Interviewer: The target is mL49, a large ribosomal subunit protein from Schizosaccharomyces pombe: STIASESLRFHVSRTPSKNLPVYLDYKQRGTKILTLIRKIHGDSNALRLRLISTLKMSPKDVYVNKLTNQVVLKGNHIVTVREWLQDQGF

The starting binder is a nanobody, numbered sequentially along its chain: QGQLVESGGGLVQPGGSLRLSCADAGDISTYFYMAWYRQAPGKERELVARIYSDGGPNYADFVKGRFTISRDNAKSTLYLQMNSLKPEDTAMYYCARRDLTPGGQVYWGQGTRVTVSA

Predicted starting complex, target first:
């Protein structure tokens, strides 16, 4: 366990199969890739801001989809996002 | 690529303090994280603390508030402030960095020895 998971304003739950809920979504016939984080509880914008700073991304490239409560990252960040979430204790 | 160089290890009495340093030639603010690991004789290398590019730290449970990871980006240096040292903290301490590249390469320093004994 880590101290960070207890201080975070958000939680990301694993799927029933015990996988982190991070997926790729391909748009425009595969020419545009999005990385999606699902199953977020708590402050999704706090997760967004943390990813912007940690991954050195532009604020315009990471957003919260308010209809689905998902955090969306432009580009393929699936490996790094999964690693970071695991490191936080999720 | 840049070489990680640890310093600040030594012999200290129980309850004492040490500050470890890790110098890197690169811009340490751009790494995914930097970290301290330790390895006692006959044991597996284990995480002590990580600090992410945004300054957010993680600590192993055994740290229990005794150690603080920090960095100075202008000096390209990572630190570990170690307080309330115990004999079980005796180990070789390694600096590590993780670039943002896909595939998750971790680069290691040569280590600095910490000995805590009466």
């Amino acid at each position: 366990s880590t101290i960070a998971s207890e201080s975070l304003r958000f939680h990301v739950s694993r799927t029933p199969s015990k996988n982190l809920p991070v997926y790729l979504d391909y748009k425009q016939r595969g020419t545009k890739i999005l990385t999606l984080i699902r199953k977020i509880h708590g402050d999704s914008n706090a997760l967004r801001l943390r990813l912007i700073s940690t991954l050195k991304m532009s604020p315009k490239d990471v957003y919260v989809n308010k209809l689905t409560n998902q955090v969306v990252l432009k580009g393929n960040h699936i490996v790094t996002v999964r690693e970071w979430l695991q490191d936080q204790g999720f | 690529q840049g070489q990680l160089v640890e310093s600040g290890g030594g012999l200290v009495q129980p309850g004492g303090s040490l500050r470890l340093s890790c110098a890197d030639a690169g811009d340490i603010s751009t790494y995914f994280y930097m970290a301290w690991y330790r390895q006692a004789p006959g044991k597996e290398r284990e995480l002590v603390a990580r600090i992410y590019s945004d300054g957010g730290p993680n600590y192993a449970d055994f740290v229990k508030g005794r150690f603080t990871i920090s960095r100075d980006n202008a000096k390209s240096t990572l630190y570990l402030q170690m307080n309330s040292l115990k004999p079980e903290d005796t180990a070789m301490y390694y600096c590590a960095r993780r670039d943002l590249t896909p595939g998750g390469q971790v680069y290691w320093g040569q280590g600095t020895r910490v000995t805590v004994s009466a």

Which site are we discussing?

Designer: A mostly helical surface, including target Arg50 to Lys56, Asn76 to Gln88 and the N-terminus. Every structure and outcome here comes from prediction rather than measurement. The starting nanobody, our first baseline, has no reliable placement on the target, so its residues have no assignable contacts.

Interviewer: Say whether P102E, in CDR3, hurts or helps binding.

Designer: It is predicted to hurt. A charged, flexible glutamate replaces a rigid proline, but no dependable pose emerges to explain the loss.

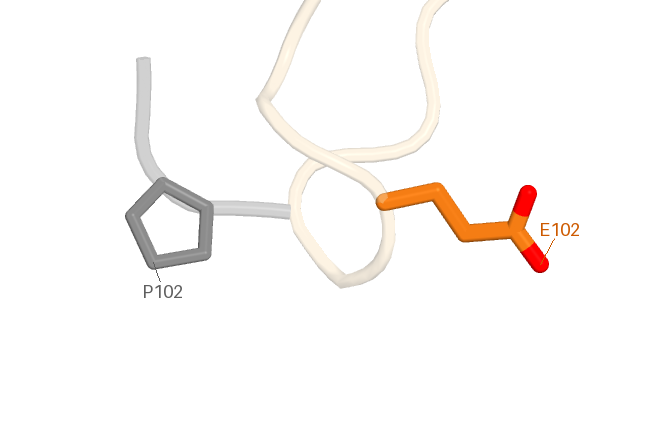
P102E, with no target residue near enough to draw; close-ups show old side chains in gray, new ones in orange and target residues in blue. Each close-up shows one of several predicted models, with close polar atoms joined by dashes; the description keeps to bonds found in a majority of the models.

Interviewer: What happens with R98N, also in CDR3?

Designer: Predicted binding gets weaker. A long, positive side chain becomes a short, neutral one, and the placement stays uncertain.

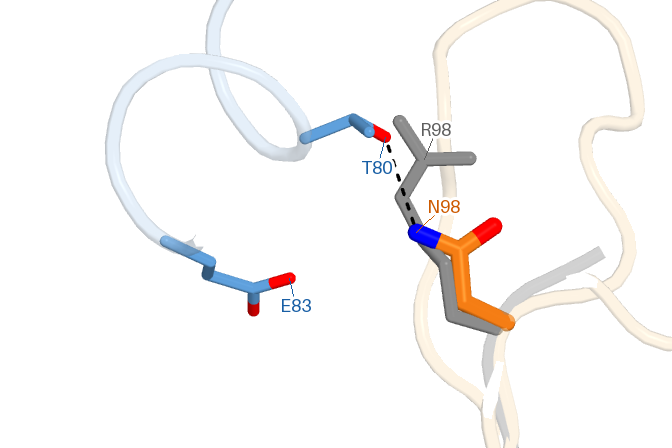
R98N with target Thr80 and Glu83.

Interviewer: How does F32H, in CDR1, compare with the baseline?

Designer: It is expected to bind more weakly. Histidine keeps a ring but is more polar; there are no trustworthy contacts to interpret.

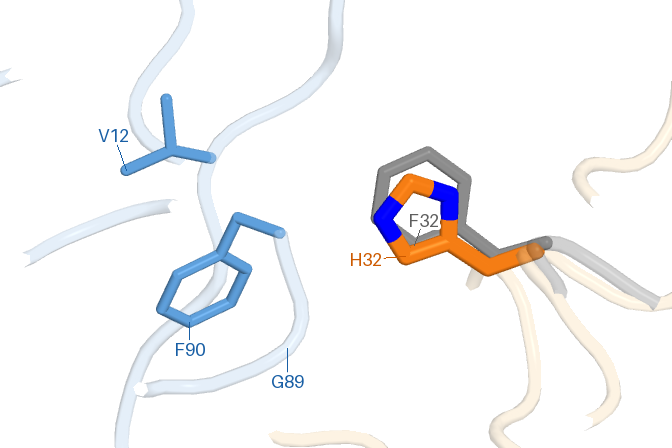
F32H with target Val12, Gly89 and Phe90.

Interviewer: Before I order F32T/Y52H, spanning CDR1 and CDR2, does it hurt?

Designer: Yes, modelled binding suffers. Two large aromatics shrink together, still without a settled pose, so I can't divide the blame.

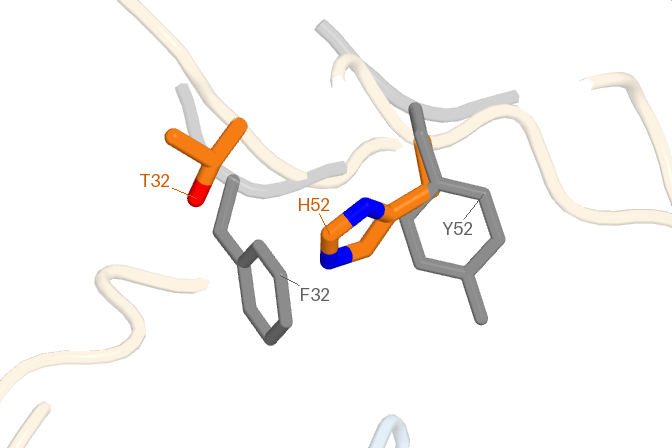
F32T/Y52H, with no target residue close enough to show.

Interviewer: Is D54W, in CDR2, likely to hurt the interaction?

Designer: Yes, that is the prediction. A small acid becomes a bulky aromatic, though the complex is too uncertain to say whether size or charge matters.

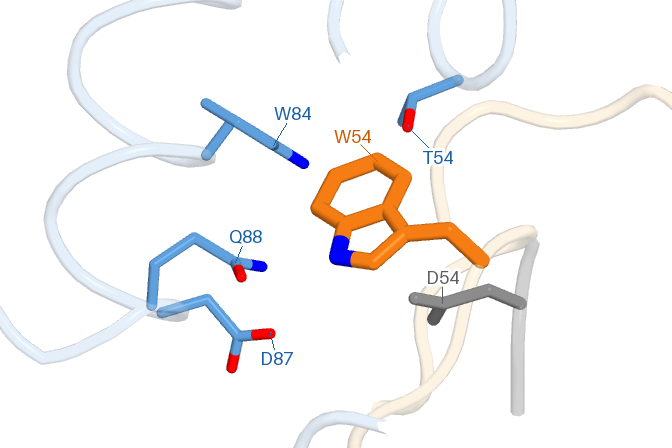
D54W with target Thr54, Trp84, Asp87 and Gln88.

Interviewer: Is the Y52Q candidate a better binder than the baseline?

Designer: No, it is predicted to be poorer. Glutamine can hydrogen-bond but lacks tyrosine's ring, and its partners remain unresolved.

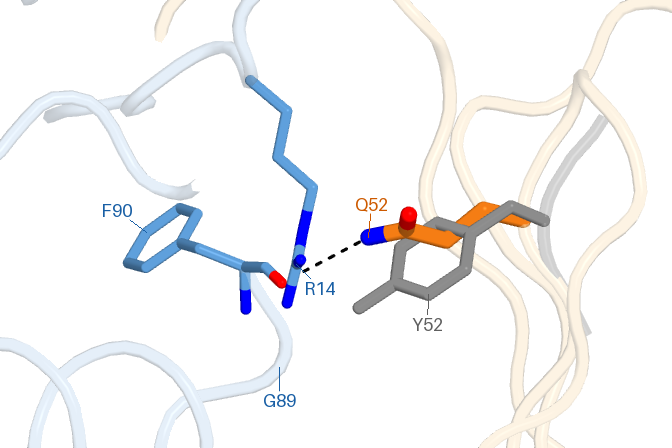
Y52Q with target Arg14, Gly89 and Phe90.

Interviewer: Does F32Q help or hurt?

Designer: It hurts computed binding, again without a credible pose. Like histidine, glutamine makes this position more polar, which may be the cost.

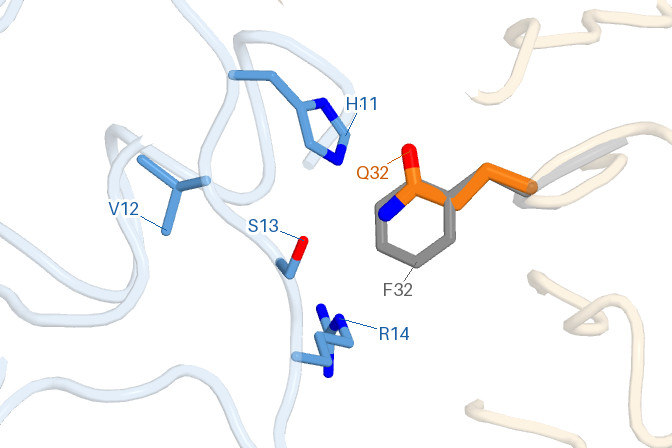
F32Q with target His11, Val12, Ser13 and Arg14.

Interviewer: What happens if we go with L100F in CDR3?

Designer: Binding is expected to weaken. The side chain stays hydrophobic but grows, and I have no reliable contacts to account for the result.

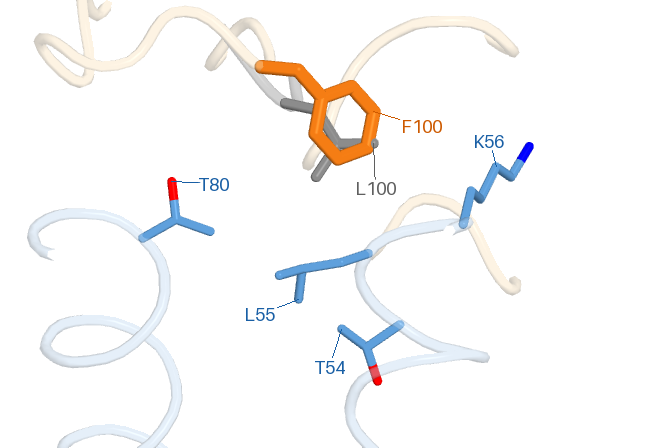
L100F with target Thr54, Leu55, Lys56 and Thr80.

Interviewer: Describe how F32L binds relative to the baseline.

Designer: About equally in the prediction, so we keep Phe32. The pose is still unsettled, but leucine holding level where histidine and glutamine fall suggests that hydrophobicity matters here.

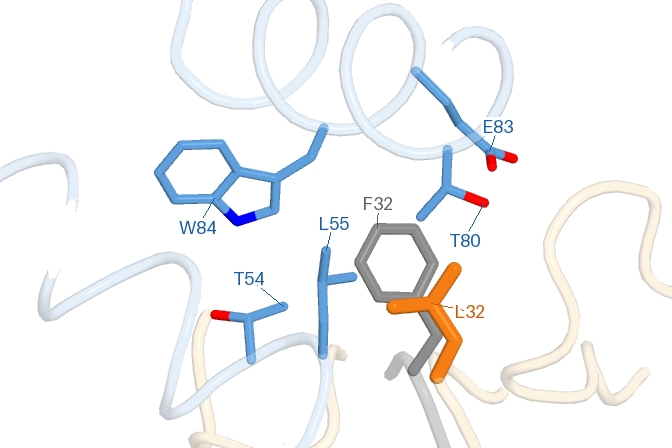
F32L with target Thr54, Leu55, Thr80, Glu83 and Trp84.

Interviewer: Before F32M/Y52Q goes on the order sheet, does it cost any binding?

Designer: Yes, predicted binding drops, with no clear placement. Y52Q is already unfavorable alone, so this says little about methionine.

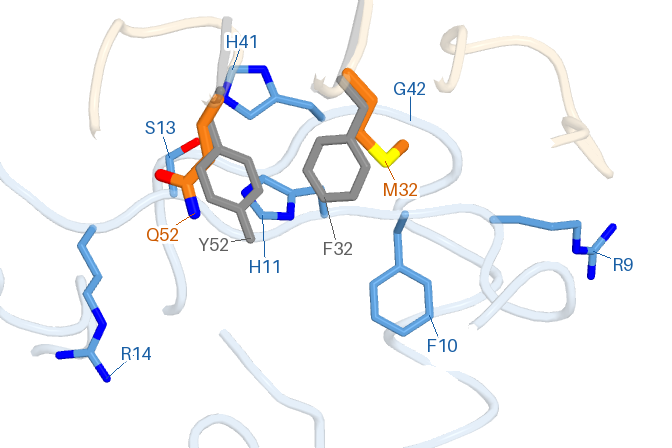
F32M/Y52Q with target residues including Arg9, Phe10, His11 and Arg14.

Interviewer: Is S29D, in CDR1, likely to hurt?

Designer: No, it is predicted to help, and it becomes the baseline. The nanobody now takes a defined pose, with a backbone hydrogen bond from its Asp29 to target Lys56. Negative charge near that lysine may favor this placement.

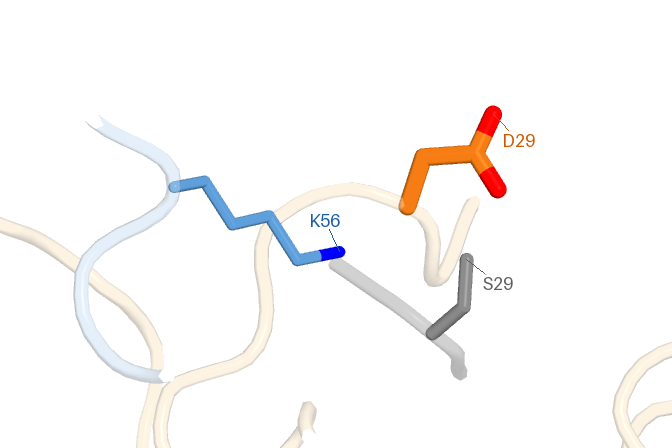
S29D with target Lys56.

Interviewer: Does Y52F/P57A, in CDR2, make a better binder than this baseline?

Designer: Binder Tyr52 rests against target Thr54, Trp84 and Asp87 and hydrogen-bonds to Asp87 and Gln88, while binder Pro57 has no consistent partner. The candidate is predicted to be far poorer, and the defined pose disappears. Losing the tyrosine hydroxyl is a plausible cause, though this pair alone can't establish it.

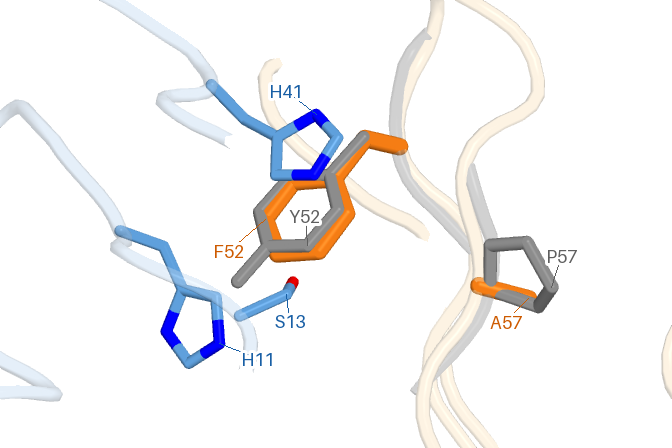
Y52F/P57A with target His11, Ser13 and His41.

Interviewer: Say whether R98N hurts or helps with Asp29 in place.

Designer: Binder Arg98 forms a salt bridge with target Glu83. Replacing it hurts predicted binding badly and leaves no dependable pose. Asparagine has neither arginine's charge nor its reach, so that bridge may be an anchor.

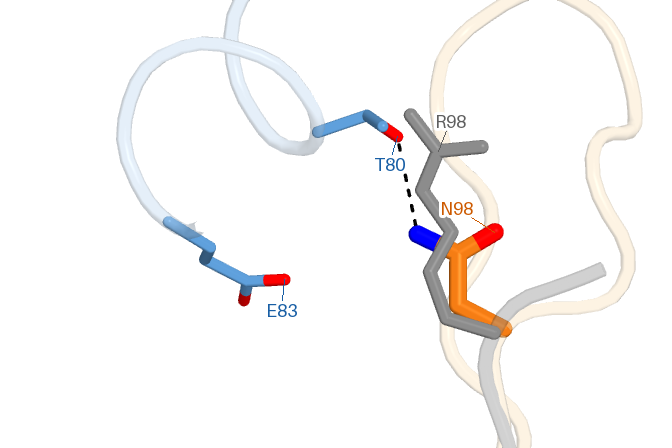
R98N with target Thr80 and Glu83.

Interviewer: What happens with D29W/G56E?

Designer: Binder Asp29 has its backbone bond to target Lys56, and Gly56 in CDR2 just grazes target Arg50. Predicted binding is roughly unchanged, so the baseline stays. The new Trp29 only brushes target Lys56, while Glu56 hydrogen-bonds to target Ser5.

Elsewhere, binder Asn58 bonds to the backbone of target Asp87, binder Tyr59 meets target Ile3, and binder Arg98 bonds to target Thr80. Binder Asp54 stops packing against target Thr54. The gains and losses may simply cancel.

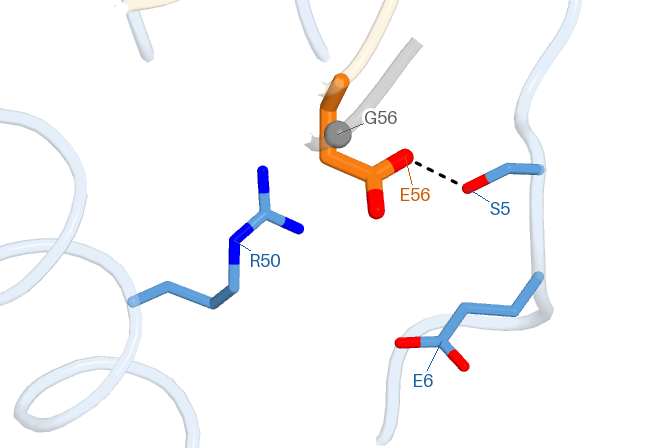
G56E with target Ser5, Glu6 and Arg50.

Interviewer: How does N58T, in CDR2, compare?

Designer: Binder Asn58 lightly contacts target Ile3, Asp87 and Gln88. Predicted binding is probably weaker, so we keep asparagine. Thr58 packs against target Asp87, and target Lys56 gains a salt bridge with binder Asp29 and contact with binder Ser53. However, binder Phe32 loses its packing against target Trp84, and binder Asp54 its hydrogen bond to target Ser53. Those losses may outweigh the gains.

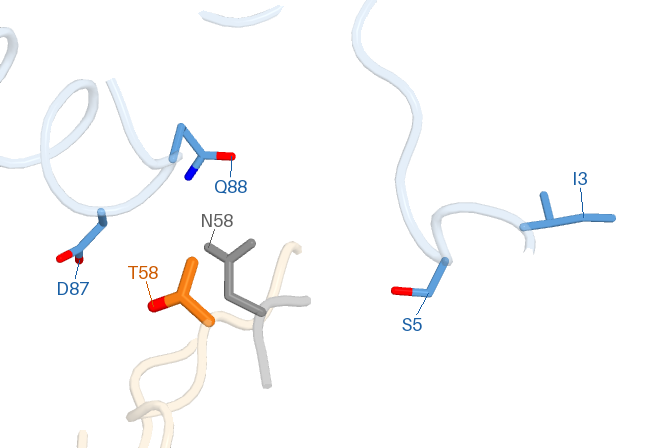
N58T with target Ile3, Ser5, Asp87 and Gln88.

Interviewer: Before I order P57A as a single substitution, does it hurt?

Designer: Binder Pro57 makes no lasting target contact. Replacing it helps predicted binding, so S29D/P57A is the new baseline. Ala57 makes a backbone hydrogen bond to target Glu6, binder Asp29 forms a salt bridge with target Lys56, and binder Asp61 touches target Thr2. Removing proline frees a backbone NH and relaxes the chain, which may allow the new bond. This also points to Y52F as the likely problem in the earlier pair.

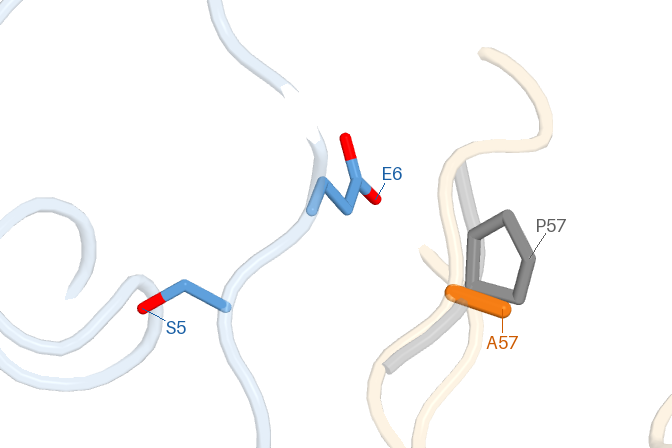
P57A with target Ser5 and Glu6.

Interviewer: Is P102E/G103P, in CDR3, likely to hurt the interaction?

Designer: Neither binder Pro102 nor Gly103 holds a steady contact. The pair is predicted to help greatly, and we keep both. The pose shifts, and Glu102 lies against target Asn76, His77 and Val79, hydrogen-bonding to the backbone of Ile78, Val79 and Thr80 and to the Thr80 side chain. Pro103 sits against target Val79.

Binder Tyr33 gains a hydrogen bond to target Glu83, and binder Arg98 bonds to and packs against target Thr80. Meanwhile, binder Leu47 and Asn58 leave target Ile3, and binder Asp61 leaves target Thr2.

The glutamate probably caps the start of a target helix, where free backbone NH groups suit a carboxylate, and proline may hold the loop in position. P102E alone is unfavorable in the starting nanobody, but that background differs, so neither substitution gets sole credit.

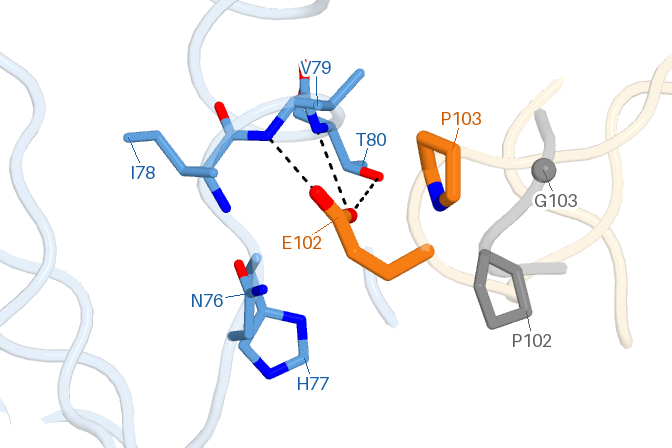
P102E/G103P with target Asn76, His77, Ile78, Val79 and Thr80.

Interviewer: Which design is best overall?

Designer: S29D/P57A/P102E/G103P, predicted to bind far better than the start, with moderate confidence in its interface: QGQLVESGGGLVQPGGSLRLSCADAGDIDTYFYMAWYRQAPGKERELVARIYSDGGANYADFVKGRFTISRDNAKSTLYLQMNSLKPEDTAMYYCARRDLTEPGQVYWGQGTRVTVSA

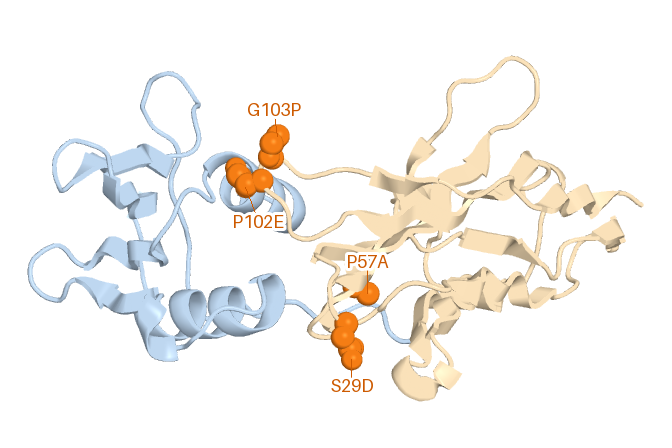
The final complex, with the target pale blue, the binder pale orange and the substituted side chains as orange spheres.

Interviewer: What does this target want from a binder?

Designer: The predictions favor a hydrophobic center ringed by polar partners. Binder Phe32 covers target Thr54, Leu55, Thr80, Glu83 and Trp84. Binder Tyr52 packs against target Thr54 and Trp84 and bonds to Asp87. Binder Leu100 lies against target Leu55 and Lys56, and binder Tyr59 against target Ile3.

Around these, they favor complementary charges: binder Arg98, supported by Tyr33, at target Glu83; binder Arg50 at target Asp87; and binder Asp54 at target Arg50. In CDR3, they favor Glu102 with Pro103 at the helix beginning near target Ile78. Binder Asp29 and Ala57 help along the way, although neither is among the final pose's main contacts.

They disfavor polar residues at binder position 32, replacing Tyr52 or Arg98, bulky aromatics at 54 or 100, and probably threonine at 58.